Tuning a minibinder against 3-ketoacyl-ACP reductase

A methionine stands out at this site on bacterial 3-ketoacyl-ACP reductase, an enzyme of fatty acid synthesis: both helices of our 66-residue starting binder lean on it. All structures and outcomes here are computed, and none has been measured.

The target sequence is MSIEGKTALVTGGGRGIGRAVAEWLAREGARVAVAGRTVSELAEVSEAVKGIPVQLDVGDRAAIRAAVPRVLEQLGHVDILVNNAGIAESAPFQETPDEAWDRMFAVNVTGAFALCQALIPPMIARGWGRVVNVVSNAGLTGYAYSSGYCASKHAIIGMSKAIALEIARTPVTINCLCPGWVETRMSDEAVTRIEQKTGRSREEARKALTSMSPQRRMVQPDEVAAMVAMLCSHEARSIHGQAIPIDGGQVMT

The starting binder, our first working design, is MRRRFRSAREREEAEEAFFRALSQFLFFFFEAEATDDDGDDGTMERMLRVIDDFLDAFLDFLKRNE

Predicted starting complex, target first:
């Protein structure tokens, strides 16, 4: 895959999947701007990938309007947009606070839309672009106690499909990745606590937590990052408007 | 009374069902951290408390059914 010399903006790029994406794209020769709210994490990732840190809360439209010109000044242009920033909250549906619902939509939906609105038209004008929305398999199915989160993740997929139809005759693609359970620092700590409390080996404790996946293992952040990079290749130009699960077969559509 | 395990397989099946339920509760913590860069250490503490409470209840259940 040849993304050498391309420029990328990765939201939620300070840790987890976003960090893995930033590192992968940089290894492939892209110049990467990492956006997020936690300055120390952005500084660490941007130093590691020789990229640009961008402090940005994508839940704040005014902040996006202010940040986009600064990103364009520093990168020159944006070839690759990875919308990865997101938040999750759970509650019984009748107890979901208005503020939690509104915040999930502001970050998970509106933030991604606003960045697409700002960055896709210039990609079309330059004759190339890739948008990858990192969503969740919660955008493809339901989970109890997560009605706001699932609604927001379904909304991104619907939004992406509509945009895909509008830009289909251009050299820009937009797609969604829908990971299942991805290994994180929190999942590692959960495994450690189970080891301590039950006396299981680390392998046994990890296996005990993976029953939701038919493959019986956690998705690694690098698996998602590899798919982002593949979708940014020339060879992926006919993958357009798709929502692709990466969950070991948990959700099939 | 059907409170005692009659075989090692019954115990293993109860343990699997318990960990399936626990992993469903933990799903959202893992989703939140995978994409959220807020740096909220309180979420980690809440997750660990959920694990402790579930495991304490389950280990008590196992002892009562030995």
């Amino acid at each position: 895959m040849s993304i050498e010399g391309k420029t990328a903006l990765v939201t939620g790029g300070g840790r987890g999947i976003g960090r893995a994406v930033a590192e992968w794209l940089a290894r492939e020769g892209a110049r990467v701007a990492v956006a997020g709210r936690t300055v120390s994490e952005l500084a660490e990732v941007s130093e590691a990938v020789k990229g640009i840190p961008v402090q940005l809360d994508v839940g704040d439209r005014a902040a996006i309007r202010a940040a986009v010109p600064r990103v364009l000044e520093q990168l020159g242009h944006v070839d690759i947009l990875v919308n990865n920033a997101g938040i999750a909250e759970s509650a019984p549906f009748q107890e979901t606070p208005d503020e939690a619902w509104d915040r999930m939509f502001a970050v998970n939906v509106t933030g991604a839309f606003a960045l697409c609105q700002a960055l896709i038209p210039p990609m079309i004008a330059r004759g190339w672009g890739r948008v990858v929305n990192v969503v969740s398999n919660a955008g493809l199915t339901g989970y109890a106690y997560s009605s706001g989160y699932c609604a927001s993740k379904h909304a991104i997929i619907g939004m992406s499909k509509a945009i895909a139809l509008e830009i289909a005759r251009t050299p820009v693609t937009i797609n969604c990745l829908c990971p299942g359970w991805v290994e994180t620092r929190m999942s590692d700590e959960a495994v450690t606590r189970i080891e301590q409390k039950t006396g299981r080996s680390r392998e046994e404790a990890r296996k005990a937590l993976t029953s939701m996946s038919p493959q019986r293992r956690m998705v690694q952040p690098d698996e998602v990052a590899a798919m982002v990079a593949m979708l940014c290749s020339h060879e992926a130009r006919s993958i357009h408007g798709q929502a692709i699960p990466i969950d070991g077969g948990q959700v099939m559509t | 009374m059907r409170r005692r395990f009659r075989s090692a397989r019954e115990r293993e099946e109860a343990e699997e069902a318990f960990f399936r339920a626990l992993s469903q509760f933990l799903f959202f913590f893992f989703e939140a951290e995978a994409t959220d860069d807020d740096g909220d250490d309180g979420t980690m503490e809440r997750m660990l408390r959920v694990i402790d409470d579930f495991l304490d209840a389950f280990l008590d259940f196992l002892k009562r059914n030995e």

Mutations are always in the binder. Each candidate is compared with the working design and replaces it only if predicted to bind better.

In the first helix, Glu15 forms a salt bridge with target Arg200, and Arg20 grazes target Ser211. Is Glu15Asp/Arg20Val likely to hurt the interaction? No, predicted binding stays about the same. Aspartate keeps the bridge and valine still grazes Ser211, which probably explains the tie.

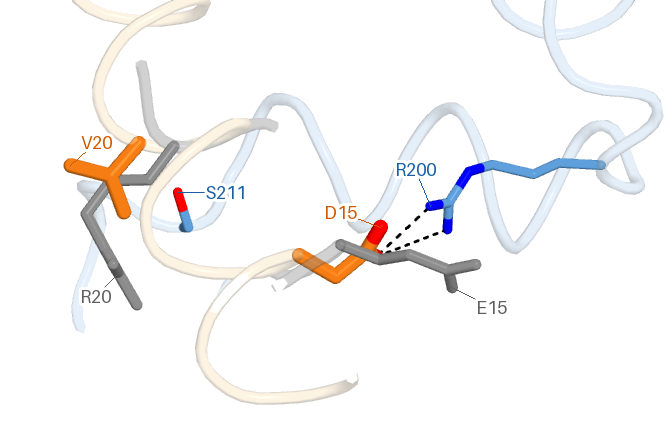
Glu15Asp/Arg20Val near target Arg200 and Ser211, with old side chains gray, new ones orange and target residues blue. Each close-up shows one of several predicted models, with close polar atoms joined by dashes; some don't hold up in repeat predictions, and the text doesn't count them.

Binder Phe19 rests against target Ile194, Arg200 and Ala208, and Leu55, in the second helix, against target Ile194, Lys197 and Thr198. Does Phe19Tyr/Leu55Pro push affinity up or down? Down, by prediction. No reliable pose emerges, so new contacts are unknown. Proline may disrupt the helix, though the tyrosine could also contribute.

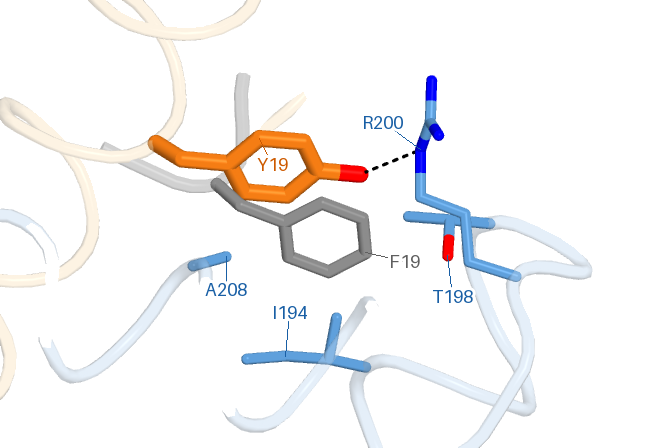
Phe19Tyr with target Ile194, Thr198, Arg200 and Ala208.

Binder Ala32 brushes target Ala88, while Asp37, in the loop, meets target Gly36 and Thr38 and pairs with target Arg37. Is Ala32Ile/Asp37Asn favourable or unfavourable? Neither; it looks neutral in the model. Isoleucine still only brushes Ala88, and asparagine gives up the salt bridge but hydrogen-bonds through its backbone to target Arg15, perhaps compensating.

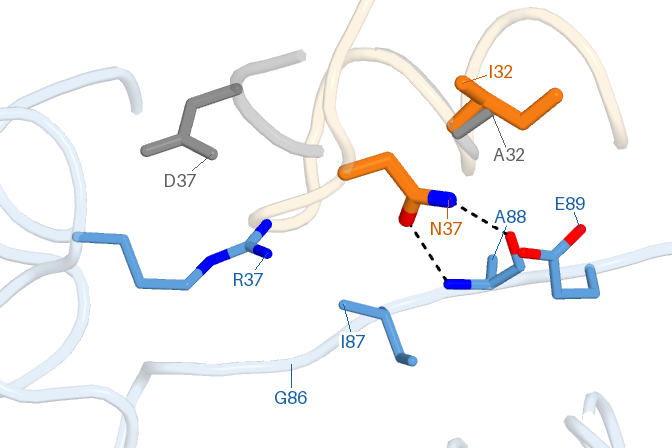
Ala32Ile/Asp37Asn near target Arg37, Gly86 and Ala88, with the old binder laid onto the new pose.

Binder Leu55 lies against target Ile194, Lys197 and Thr198, and Leu59 just reaches that lysine. Does Leu55Ile/Leu59Met give a stronger binder, a weaker one, or no change? Essentially no predicted change. Both replacements keep the same partners, suggesting that similar hydrophobic side chains serve equally well.

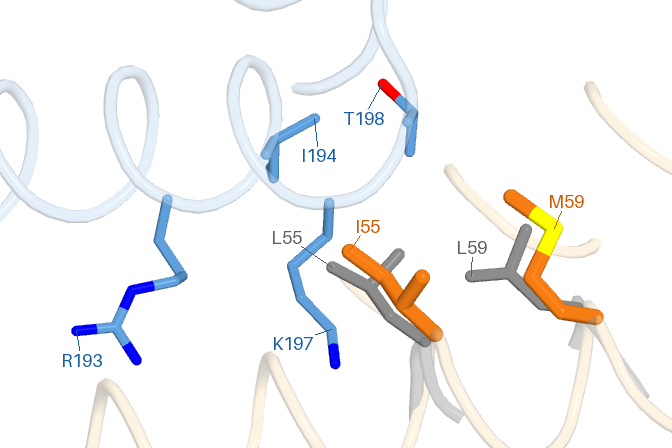
Leu55Ile/Leu59Met with target Arg193, Ile194, Lys197 and Thr198.

In the first helix, Leu22 skims target Ile194 and Leu209, and Phe29 presses on the target's central methionine, Met186. Is Leu22Ala/Phe29Val likely to hurt? Yes, predicted binding weakens. The pose is too uncertain to read, but shrinking both side chains may remove support from the interface or the binder's own fold.

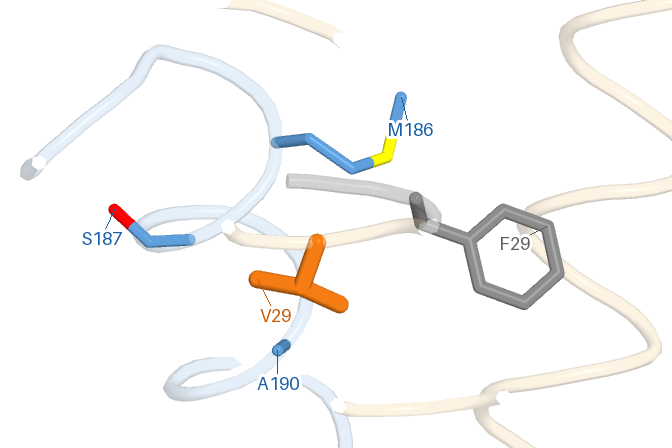
Phe29Val with target Met186, Ser187 and Ala190.

Binder Glu33 lies along target Thr184, Arg185 and Met186. Asp36, in the loop, forms a salt bridge with target Arg37 and backbone hydrogen bonds with target Arg15 and Gly86. Does Glu33Asp/Asp36Gly move affinity up or down? Up, the model predicts, and this becomes the working design. Asp33 keeps the hydrogen bonds to Thr184 and the Met186 backbone, adds one to the Arg185 backbone and forms a salt bridge with Arg15. The new glycine hardly touches the target. The shorter acid may fit better, or glycine may relax the loop; their effects cannot be separated.

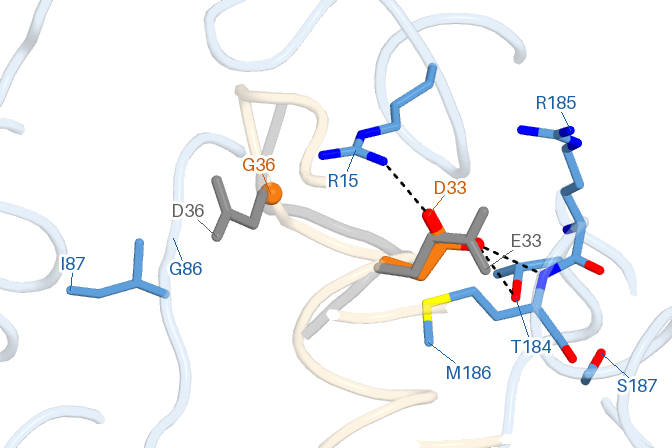
Glu33Asp/Asp36Gly with target Arg15, Gly86, Thr184, Arg185 and Met186.

Binder Gln24 now only grazes target Met212, and binder Gly36 skims target Gly12 and Arg15. Is Gln24Phe/Gly36Tyr favourable or unfavourable? Unfavourable, as modelled. Phenylalanine reaches target Tyr143, Ala144, Tyr145 and Met212, while tyrosine settles against target Gly12, Gly36, Arg37 and Ala85 and hydrogen-bonds to the target's Leu56 backbone. These gains do not explain the decline; the loop may need glycine's flexibility.

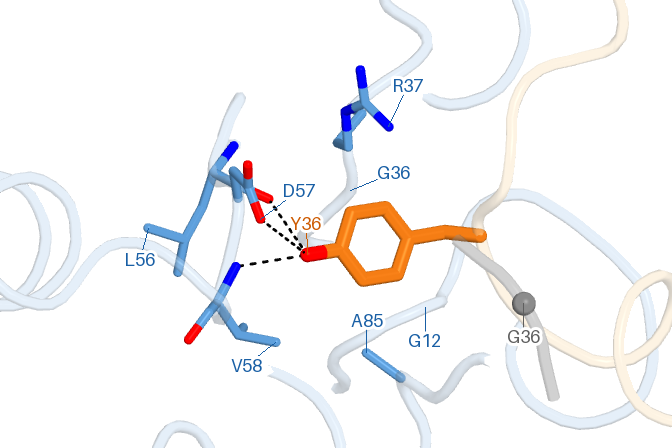
Gly36Tyr with target Gly12, Gly36, Arg37, Leu56 and Ala85.

Binder Phe29 sits on target Met186, while Asp40 in the loop has no lasting partner. Is Phe29Arg/Asp40Pro stronger, weaker or unchanged? Weaker, by prediction. Arginine scarcely reaches target Ser90 and Met186, and proline finds no steady contact. A charged group probably covers methionine poorly, and proline may constrain the loop.

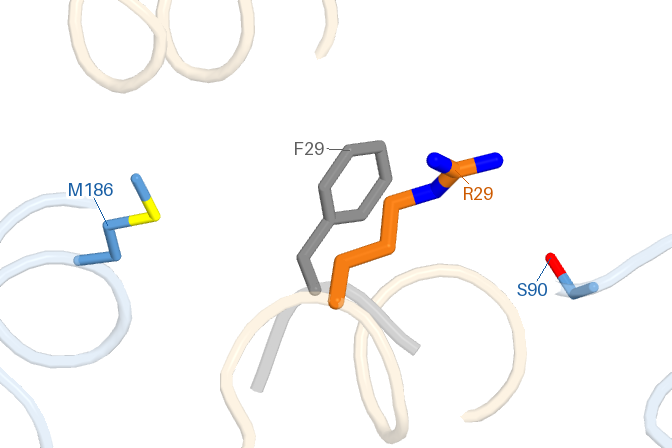
Phe29Arg with target Ser90 and Met186.

In the binder's loop, Gly36 skims target Gly12 and Arg15, and Asp37 rests on target Arg37 and Ala85. Would Gly36Leu/Asp37Gln hurt? Yes, it is predicted to. Leucine leans on Arg15, and glutamine keeps the old partners while adding target Val107 and a hydrogen bond to target Asp57. Losing flexibility, or negative charge near the arginines, may outweigh these additions.

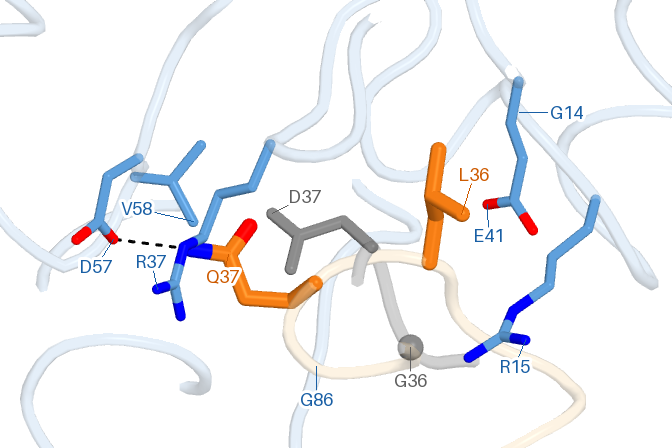
Gly36Leu/Asp37Gln with target Arg15, Arg37 and Asp57.

Near the first helix's end, Ala32 brushes target Ala88, and Ala34 nestles against target Ile17, their backbones hydrogen-bonded. Does Ala32Leu/Ala34Gly send affinity up or down? Down, in the computation. Leucine makes only glancing contacts, and glycine loses both the packing and the hydrogen bond with Ile17, a plausible cause.

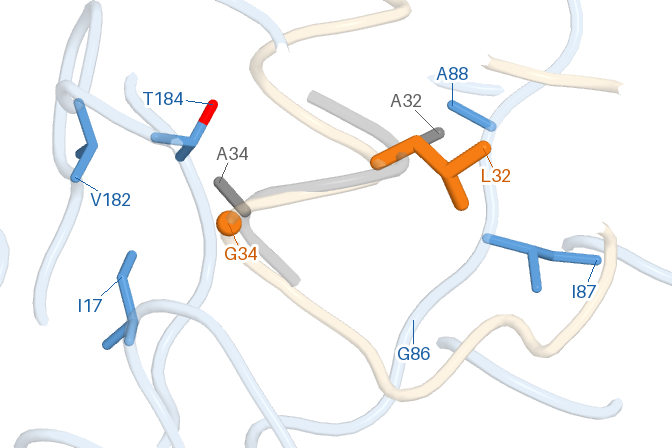
Ala32Leu/Ala34Gly with target Ile17, Ile87, Ala88 and Thr184.

Binder Phe27 sits among target Tyr143, Tyr149 and Trp181, and Ile51, in the second helix, meets target Ala190 and Arg193. Is Phe27Tyr/Ile51Phe favourable or unfavourable? The prediction is unfavourable. Tyrosine hydrogen-bonds to target Asn137 but leaves Tyr149. Phenylalanine adds target Ile194, while binder Thr43 and Met44 lose target Met186 and Glu189, respectively. The extra bulk may shift how the helices sit.

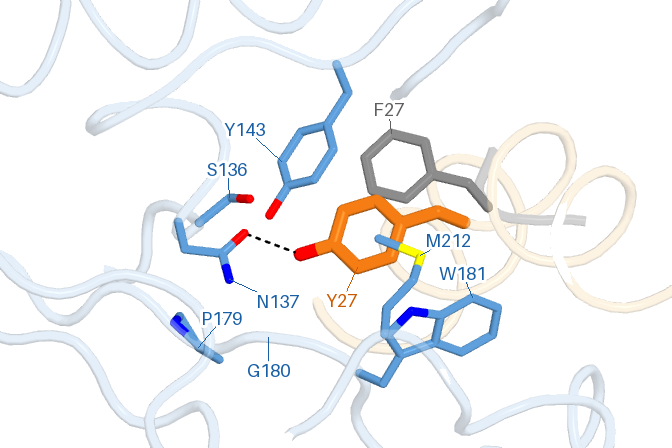
Phe27Tyr with target Asn137, Tyr143, Gly180 and Trp181.

Binder Phe29 covers target Met186, and the loop backbone at Asp38 hydrogen-bonds to target Arg15. Where does Phe29Ile/Asp38Glu belong: stronger, weaker or unchanged? Weaker, as computed. Isoleucine still touches Met186, but the bond to Arg15 disappears, as does that from binder Asp33 to the target's Arg185 backbone. A disturbed polar network may be responsible.

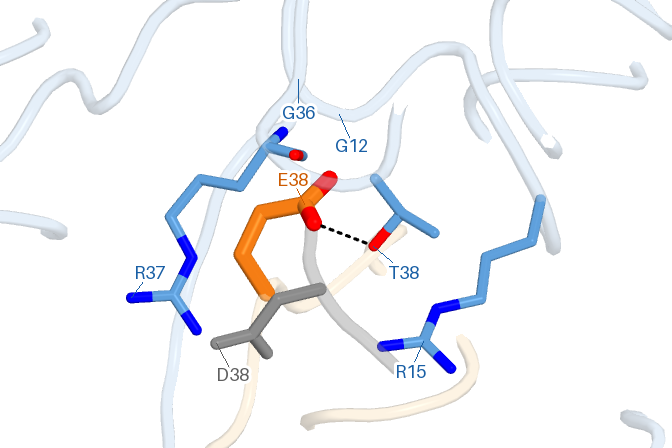
Asp38Glu with target Arg15, Arg37 and Thr38.

Binder Gly39, in the loop, lightly touches target Arg15 and Thr38, while Ile51 rests on target Ala190 and Arg193. Is Gly39Val/Ile51Val likely to hurt? No, binding is expected to stay about level. Val39 settles against Arg15 and Val51 keeps only Arg193, so small gains and losses may cancel.

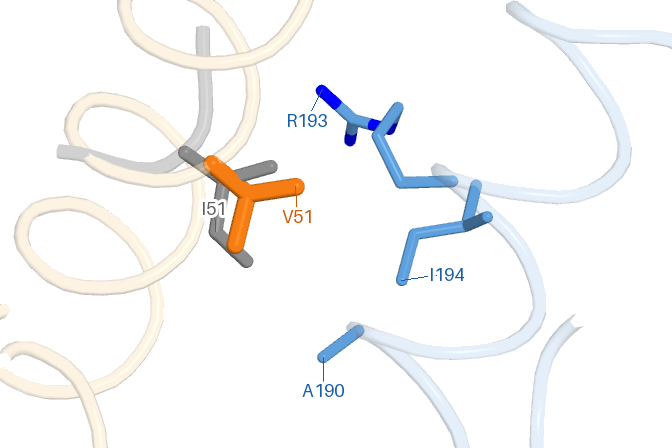
Ile51Val with target Ala190, Arg193 and Ile194.

Midway along the first helix, Leu22 skims target Ile194 and Leu209, and Ser23 lies against that same Leu209. Does Leu22Phe/Ser23Phe raise or lower affinity? It lowers predicted affinity. Phe23 adds target Trp181 and Met212, but Phe22 only grazes Ile194, and binder Phe19 loses its hold on that residue. The new rings may crowd the existing packing.

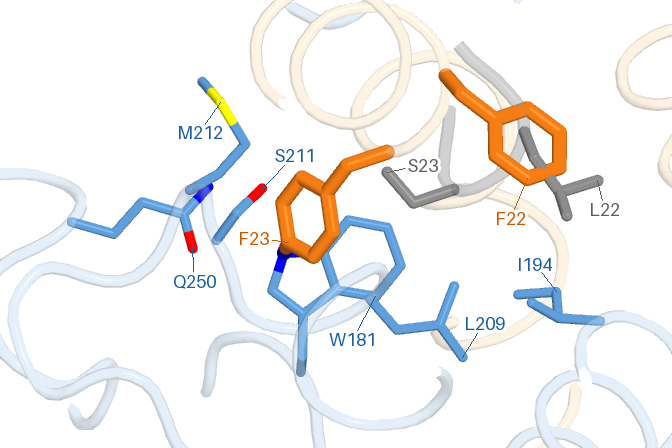
Leu22Phe/Ser23Phe with target Trp181, Ile194, Leu209 and Met212.

Binder Glu31 hydrogen-bonds to target Ser136 and Tyr149, and Ile51 contacts target Ala190 and Arg193. Is Glu31Ala/Ile51Val favourable or unfavourable? Neither; the prediction is roughly neutral. Alanine loses those hydrogen bonds and valine loses Ala190, while binder Asp33 gains a salt bridge with target Arg185. Glutamate's bonds may barely repay the cost of taking its charge out of water.

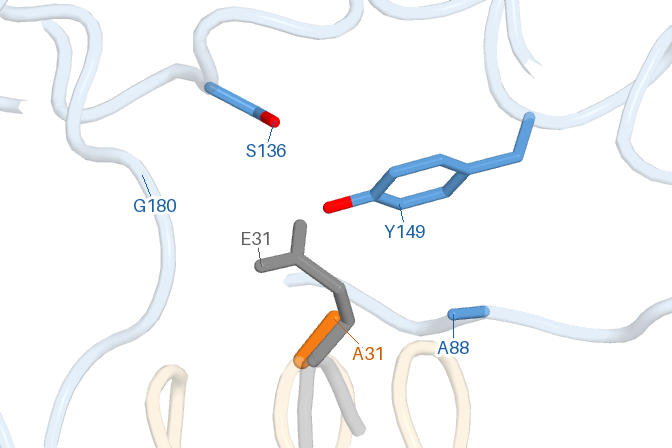
Glu31Ala with target Ala88, Ser136 and Tyr149.

Binder Ala32 just reaches target Ala88, as binder Gly36 does target Gly12 and Arg15. Does Ala32Leu/Gly36Leu make the binder stronger, weaker or no different? Weaker, the model predicts. Neither leucine finds firm contact, and binder Asp37 loses target Ala85. Bulk around this turn seems to offer little in return for glycine's freedom.

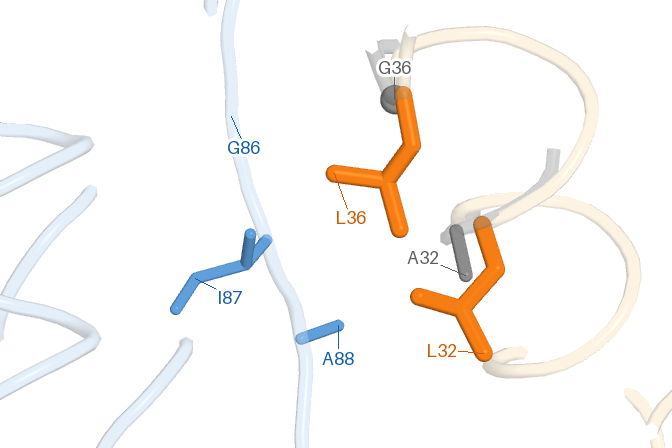
Ala32Leu/Gly36Leu with target Gly86, Ile87 and Ala88.

In the first helix, Ala21 has no steady partner, and Phe28 lies against target Ser90, Tyr145 and Ser146. Is Ala21Asp/Phe28Gly likely to hurt? No, it is predicted to help greatly, and both mutations are kept. Asp21 touches and hydrogen-bonds to Tyr145, the backbones of binder Gly28 and Phe25 hydrogen-bond to Ser90, and binder Gln24 bonds to the target's Ala144 backbone. Removing the ring may let the helix approach more closely, though neither mutation is tested alone.

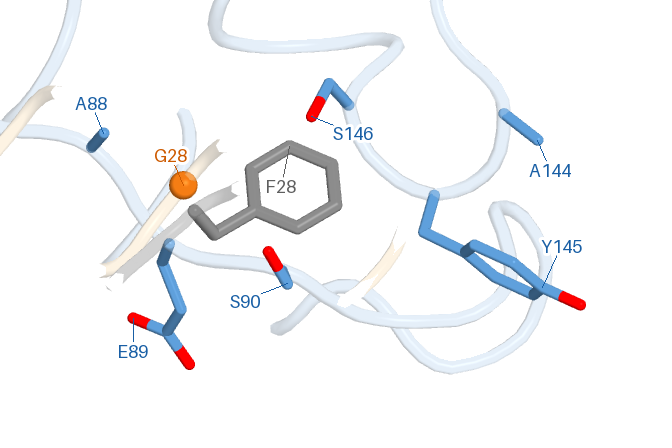
Phe28Gly with target Ser90, Ala144, Tyr145 and Ser146.

The best design overall carries Ala21Asp/Phe28Gly/Glu33Asp/Asp36Gly. It is predicted to bind far better than the start, with a confidently modelled interface.

Its sequence is MRRRFRSAREREEAEEAFFRDLSQFLFGFFEADATGDDGDDGTMERMLRVIDDFLDAFLDFLKRNE

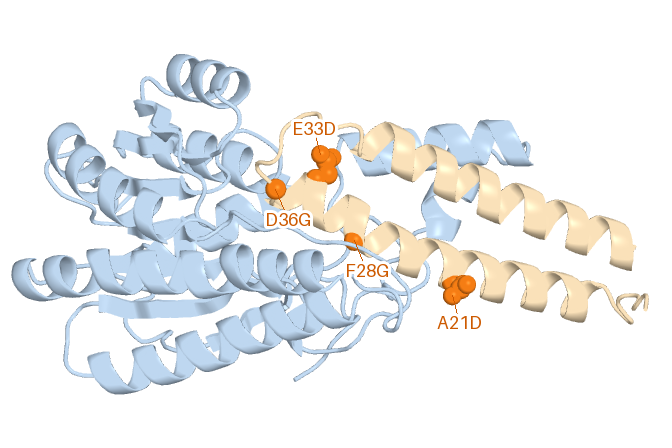
The final complex, with the target pale blue, the binder pale orange and side chains that differ from the start as orange spheres.

What does this target want? The predictions favour a hydrophobic face: binder Phe19 against target Ile194, Phe27 among target Tyr143, Tyr149 and Trp181, and Phe29, Phe30, Met44 and Met47 around target Met186. Aliphatic side chains suit binder positions 51 and 55, while binder acids at 15, 52 and 56 pair with target Arg200, Arg193 and Lys197.

They also favour short side chains at close approaches: aspartate at binder position 21 with glycine at 28, facing target Tyr145 and Ser90; aspartate at 33 beside target Thr184 and Arg15, with glycine at 36; and alanine at 34 against target Ile17. Binder aspartates at 37 and 38 complement target Arg37.

Because mutations come in pairs, the warnings are tentative. The predictions discourage replacing binder Phe29, putting bulk at 36 or proline within the second helix, and adding aromatic rings merely to touch more of the target.